# Nanobody mutations at the interface with an Actinomycetes transposase

Target, a transposase from Actinomycetes: MPPRKRRSYTTEYKVEAAHRVIDTGRTIRAVADELGIDAAMLSTWVKAERRRVEAAASHGEEPLSAAERAELQALRRRVAEQDKDIQFLK

Starting nanobody, numbered sequentially along the chain: QVQLVESGGGLAKPGGSLRLSCVATGTPIRMAILGWYRQAPGKDRELVAEISILGITTYADSVKGRFTISRDDAKNAVYLQMSDLKSEDTAVYYCNIRPLRYVSGYWGARSYWGQGTRVTVSS

A model of the two together, with the target as the first chain:
């Protein structure tokens, strides 16, 4: 079996992959198999995301839901498109 | 220090209309998900309508086509237009504002609730 090609993953992808584990209670192996990624790598992403969730909780904040994260992503895209429109009009 | 002031409730006849308002102070609502919930006597609080930051709306099946949620970010307000009112709509209605905030390198959220405004629909 050839070695898996090293990939670069976006922060958003890592967070969403981690939440498939955290939010559902599915095993890291099951989710890693579904996504076609290394289980040890996913485990690292899950650990990092759990720490971020704990940090937010210490400030009295809840973690964002999947829908809320999706909305932030959509807002970022809208801002990027608005920036392109502004550059075009100049 | 966040305060929500609901208004516009009261008595209505079946088929009538009411408009609920909720004005927030102490936080801007432009980065918040906004909602209206209701609680009838002896029942659990339930979602009636929700409007996202991008303006996407969600309604309970029992109110679809009769109620409309809207937001006015400049006035820091969220509204519920209630039409074709039915006795089953009788409840205390609560405003919910859920700002998304970036704190210490992390995105989080917290819900704030109004004290409620009573709506009574009776023949």
């Amino acid at each position: 079996m050839p070695p898996r090609k090293r990939r670069s993953y976006t922060t958003e992808y890592k967070v969403e992959a981690a939440h498939r584990v955290i939010d559902t209670g599915r095993t890291i192996r099951a989710v890693a198999d579904e996504l076609g990624i290394d289980a040890a790598m996913l485990s690292t992403w899950v650990k990092a995301e759990r720490r971020r969730v704990e940090a937010a909780a210490s400030h009295g904040e809840e973690p964002l839901s999947a829908a809320e994260r999706a909305e932030l992503q959509a807002l970022r895209r809208r801002v990027a498109e608005q920036d392109k429109d502004i550059q075009f009009l100049k | 220090q966040v305060q929500l002031v609901e208004s516009g409730g009261g008595l209505a006849k079946p088929g009538g209309s009411l408009r609920l308002s909720c004005v927030a102070t102490g936080t801007p609502i432009r980065m918040a998900i906004l909602g209206w919930y209701r609680q009838a006597p002896g029942k659990d609080r339930e979602l009636v309508a929700e409007i996202s930051i991008l303006g996407i709306t969600t309604y309970a099946d029992s109110v679809k086509g009769r109620f409309t949620i809207s937001r006015d970010d400049a006035k820091n307000a969220v509204y519920l237009q209630m039409s074709d009112l039915k006795s089953e709509d009788t409840a205390v209605y609560y405003c919910n504002i859920r700002p998304l905030r970036y704190v210490s390198g992390y995105w989080g959220a917290r819900s704030y609730w109004g004290q409620g405004t009573r709506v009574t629909v009776s023949s």

All structures and binding outcomes here were computed, not measured.

## CDR2 and the length of CDR3

The first mutant, I53L+Y102E, underperformed the starting design in silico. Binder I53 had rested against target E71 and L75, with a backbone hydrogen bond to E71, whereas binder Y102 had no lasting contact. The mutant could not be placed reliably. Its added negative charge may have suited this glutamate-rich surface poorly, and the starting design remained the incumbent.

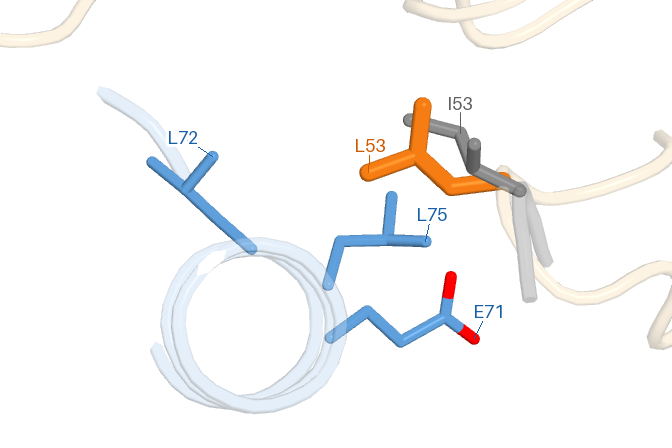
I53L is shown near target E71, L72 and L75, with the old side chain gray, the new one orange and target residues blue. The close-ups each come from a single predicted structure, whose polar contacts are dashed; the text counts only contacts that most of the models share.

I53E+L100T+Y106L was strongly disfavored by the calculation. In the incumbent, L100 lay against target E68 and L72, and Y106 against target R52 and A56. No dependable complex emerged, plausibly because both side chains shrank while binder position 53 brought a carboxylate beside target E71.

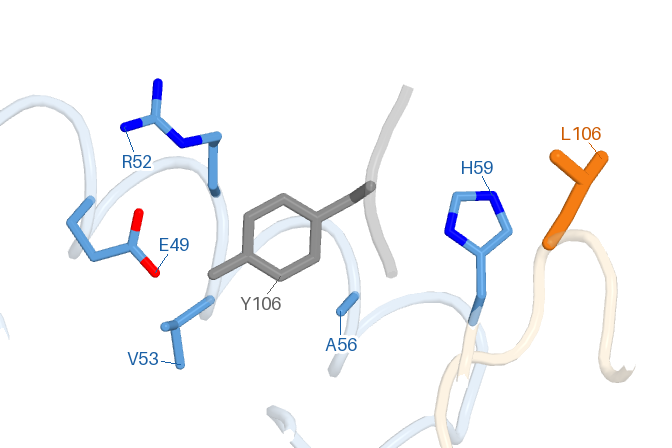
Y106L is overlaid on the earlier design's pose, near target R52, V53 and A56.

R101G+W107Y+A109R was much less likely to bind, by the model. Binder R101 had formed a salt bridge with target E61, W107 had covered target L64 and L72, and the A109 backbone had hydrogen-bonded to target E61 and E62. The mutant's placement was uncertain, but a smaller ring and crowding at position 109 could both have contributed.

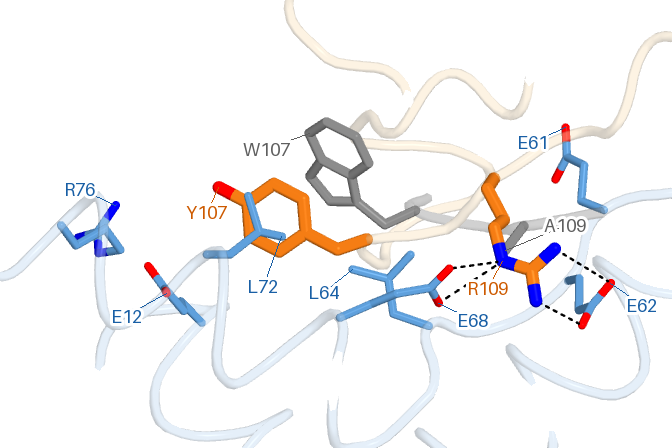
W107Y and A109R appear with target E61, E62, L64 and L72.

S52R+A109L+R110L was predicted to destabilize the complex severely. Binder S52 had hydrogen-bonded to target E71, while R110 had paired with target E61 and bonded to the backbone of target H59 and G60. The model settled on no clear arrangement. Leucine cannot supply arginine's polar interactions, and the other replacements may have been too bulky.

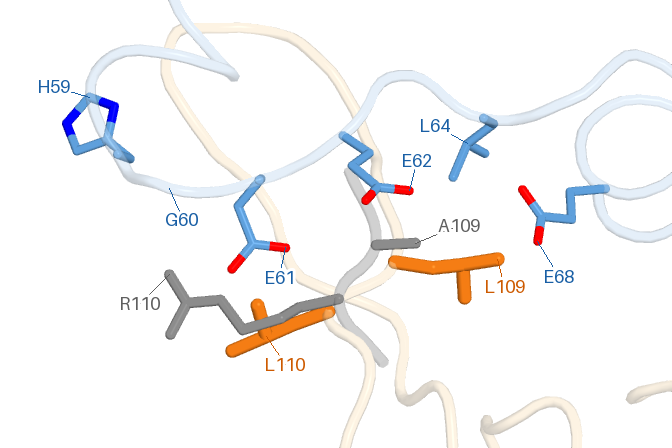
A109L and R110L are laid onto the earlier pose beside target H59, G60, E61 and E62.

W107N+A109N+R110Y underperformed by a wide margin in silico, and its binding geometry was unresolved. Asparagine probably made a poor substitute for tryptophan against target L64 and L72, and tyrosine lacked the charge that had linked binder R110 to target E61.

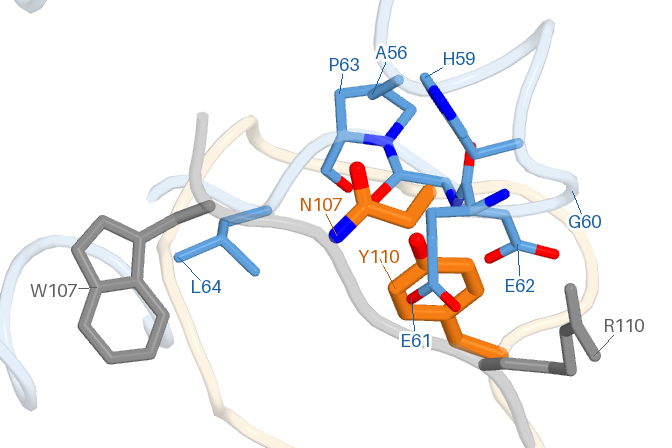
R110Y and W107N are superimposed on the earlier pose near target H59, G60, E61 and L64.

I53L+V103R+G108Y was favored by the calculation and became the incumbent. Binder V103 had made no persistent contact, but R103 formed a salt bridge with target E61. Where G108 had only grazed the target loop, Y108 lay against target R52, A56 and E61 and hydrogen-bonded to R52. Binder L53 kept the backbone bond to target E71 and the contact with L75.

Elsewhere, binder L100 reached target L64 and Y106 reached target T11 and V15, although A109 lost its bond to target E61. The new charge pair and ring contacts were likely sources of the gain, but no mutation was tested alone.

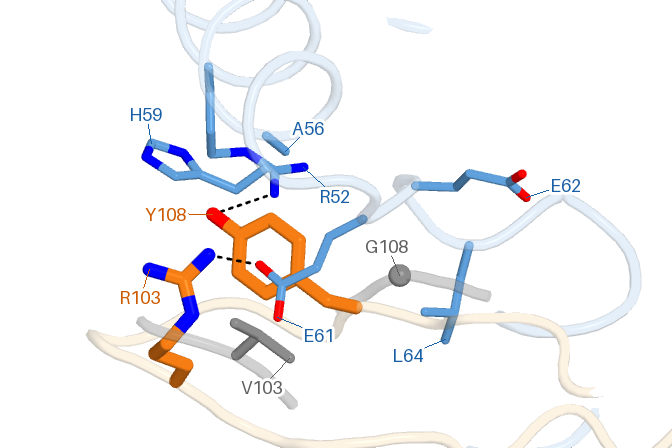
G108Y and V103R are shown with target R52, A56 and E61.

## Contacts with the target's helices

L53H+R98H was far less likely than the incumbent to bind, by the model. Binder R98 had formed salt bridges with target E62 and E68, which a shorter, mostly neutral histidine would struggle to maintain. Histidine may also have suited target L75 less well than leucine, though no trustworthy structure was available to confirm either idea.

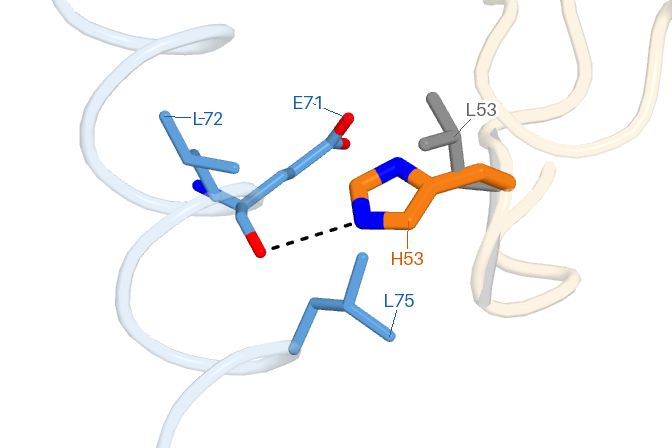
L53H is shown beside target E71, L72 and L75.

The calculation heavily disfavored L53Q+G105L+Y108D and found no convincing placement for it. Aspartate removed the ring that had lain across target R52, A56 and E61, and probably repelled E61. Binder G105 had only brushed target T11, and leucine there may have restricted the loop's shape, while glutamine made position 53 more polar.

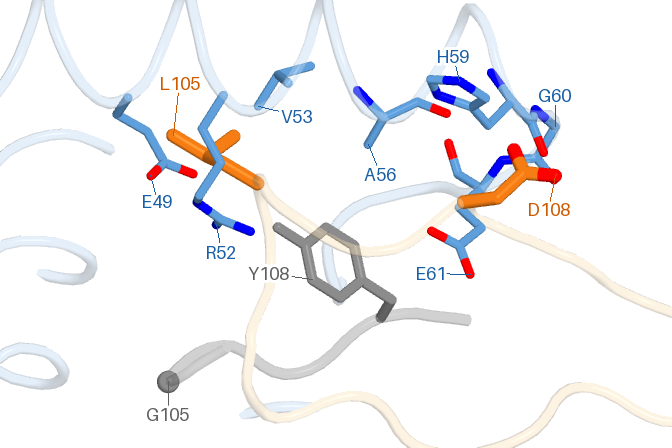
Y108D and G105L are overlaid on the earlier pose, with target R52, A56 and E61.

I33P+Y106V+R110K performed about as well as the incumbent in silico and was not carried forward. Binder P33 retained little contact with target E68, and V106 kept target R52 but lost T11 and V15. K110 rested against target G60 and E61 instead of bonding to the H59 backbone, and binder L53 gained target L72. The lost contacts were apparently either dispensable or offset.

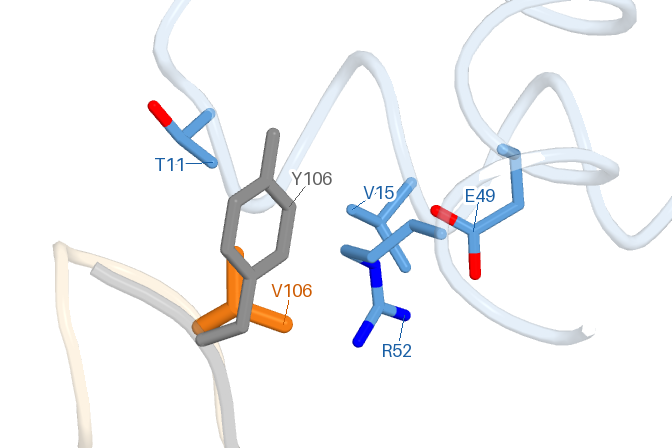
Y106V appears with target T11, V15, E49 and R52.

L100F+S111N was predicted to stabilize the complex and became the incumbent. Binder L100 had contacted target L64 and L72, whereas F100 met L64 and E68. N111 lightly touched target E62, where serine had made no stable contact. These modest shifts did not clearly explain the gain.

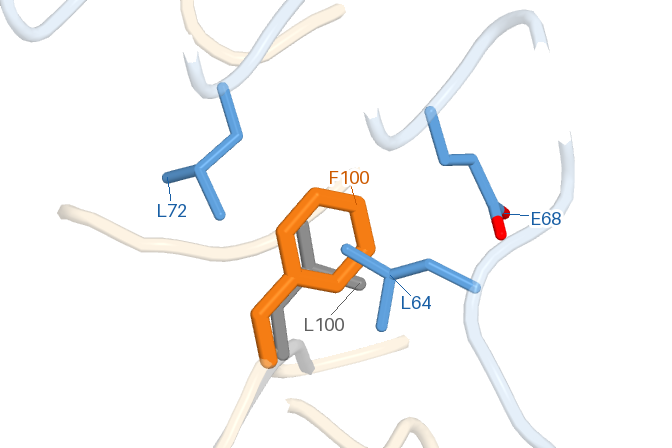
L100F is shown among target L64, E68 and L72.

F100T+Y106K+Y108F fell far short of the incumbent in silico and could not be positioned with confidence. Threonine offered less nonpolar surface to target L64, and F108 lacked the hydroxyl available for bonding to target R52. Lysine at binder position 106 may also have repelled that arginine.

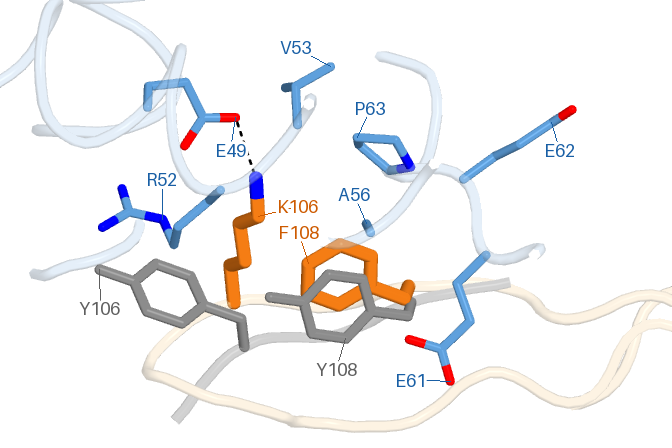
Y108F and Y106K appear near target R52, A56 and E61.

## Around target E71 and the H59–S65 loop

S52T+L53R+R110G was sharply disfavored by the calculation. Binder R53 gained a salt bridge with target E71, and F100 reached target L72 and L75. However, the hydrogen bonds from binder positions 52, 53 and 54 to E71 disappeared, as did the bond from position 110 to target H59 and the R98 salt bridge with target E62. The new charge pair seemingly could not repay those losses.

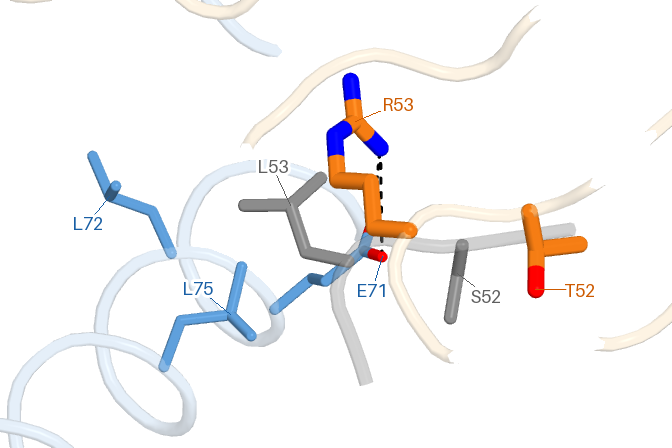
L53R and S52T are shown with target E71, L72 and L75.

By the model, L54W+A109Y+R110S was much less likely to bind. Binder L54 had sat against target E71 and L75, and A109 had paired backbone to backbone with target E62. With no reliable structure, crowding by the aromatic replacements was only a possible cause, as was serine's short reach toward target H59.

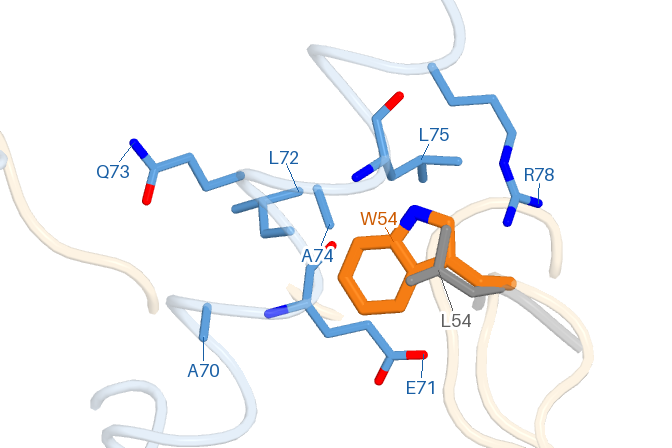
L54W is laid onto the earlier pose near target E71, A74, L75 and R78.

L53H+A109V was predicted to destabilize the complex greatly. Binder H53 still contacted target E71 and L75, but its hydrogen bond to E71 no longer came from the backbone, and L54 also lost its backbone bond to that residue. V109 kept its bond to target E62 and added contacts with E62 and L64, while binder N111 gained a bond to E62. Disturbed CDR2 bonding may have mattered, but the contacts did not readily explain so large a drop.

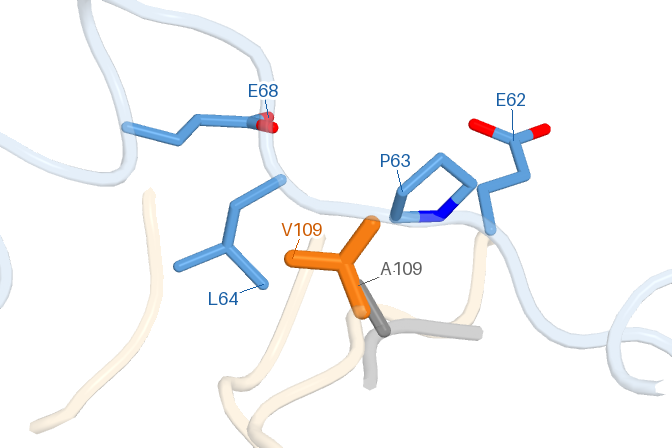
A109V appears beside target E62, P63 and L64.

## CDR1 and the patch around target E68

I33N+L53Y+W107Y underperformed the incumbent in silico. Binder N33 hydrogen-bonded to target E68, and R110 and N111 gained polar links to target E61 and E62, respectively. Although Y53 spread onto target L72, binder positions 53 and 54 lost their backbone bonds to target E71. Y107 no longer reached target R76, and binder M31 left target L75. These losses presumably outweighed the additions.

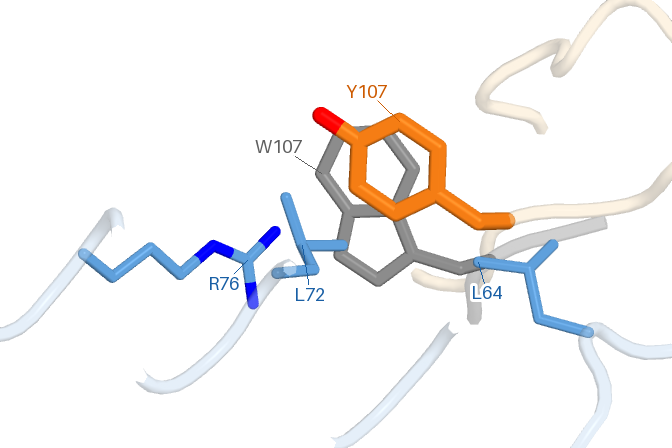
W107Y is shown with target L64, L72 and R76.

R30F+I33T+F100L outperformed the incumbent in silico and replaced it. Binder position 30 had no consistent contact before or after, and T33 only skimmed target E68, against which isoleucine had rested. The restored L100 met target L64 and E68 as phenylalanine had. Binder R98 gained close contact with target E68, while L54 lost its backbone bond to target E71. The contacts left the improvement largely unexplained.

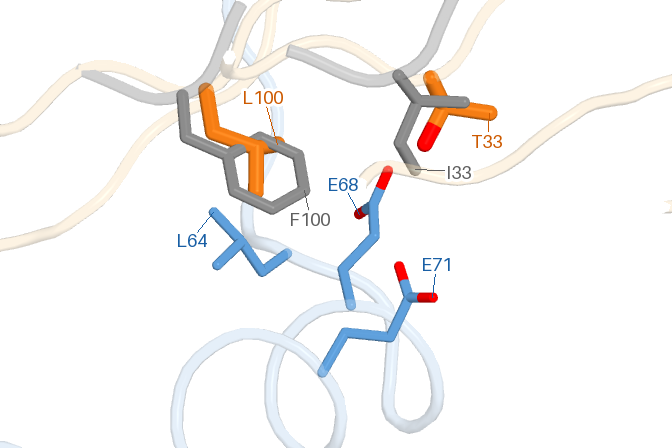
F100L and I33T appear with target L64, E68 and E71.

## The interface as a whole

This last mutant was the best overall and was predicted to bind far better than the starting design. Its net mutations were R30F+I33T+I53L+V103R+G108Y+S111N.

Final nanobody: QVQLVESGGGLAKPGGSLRLSCVATGTPIFMATLGWYRQAPGKDRELVAEISLLGITTYADSVKGRFTISRDDAKNAVYLQMSDLKSEDTAVYYCNIRPLRYRSGYWYARNYWGQGTRVTVSS

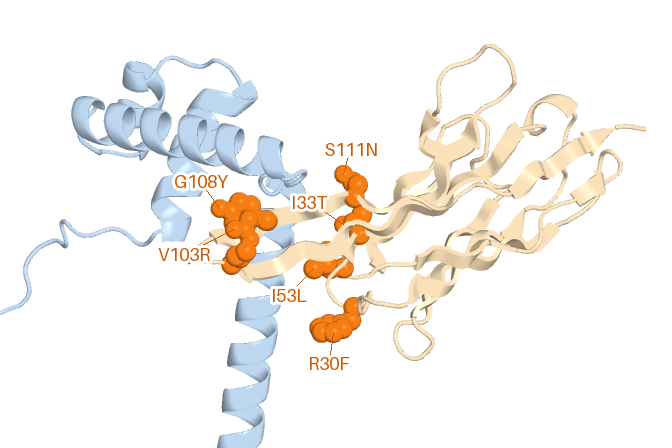
The final complex is shown with the target pale blue, the binder pale orange and side chains that differ from the start as orange spheres.

The predictions favored a binder that met the target's glutamates with arginines and covered its leucines with nonpolar side chains. Because mutations always came in groups, the preferences at single positions remained inferences. Binder R98 paired with target E62 and E68, and R103 with target E61. Binder W107 covered target L64 and L72, beside leucine or phenylalanine at position 100. Binder Y106 and Y108 both met target R52, with valine tolerated at 106 in one mutant.

Along the target loop, the model favored a small alanine at binder position 109, bonded to the backbone of target E62, and a long basic residue at 110. At target E71 and L75, it favored a hydrogen-bonding serine at binder position 52 and aliphatic residues at 53 and 54, with the backbone bond from 53 intact.

The calculations disfavored every mutant that added an acidic residue, enlarged binder S52 or A109, replaced R98 or W107, put threonine at 100, removed the charge at 110, or placed a polar or aromatic side chain at 53. Extra contacts did not improve predicted binding when they came at the cost of the backbone bond from binder position 53 to target E71.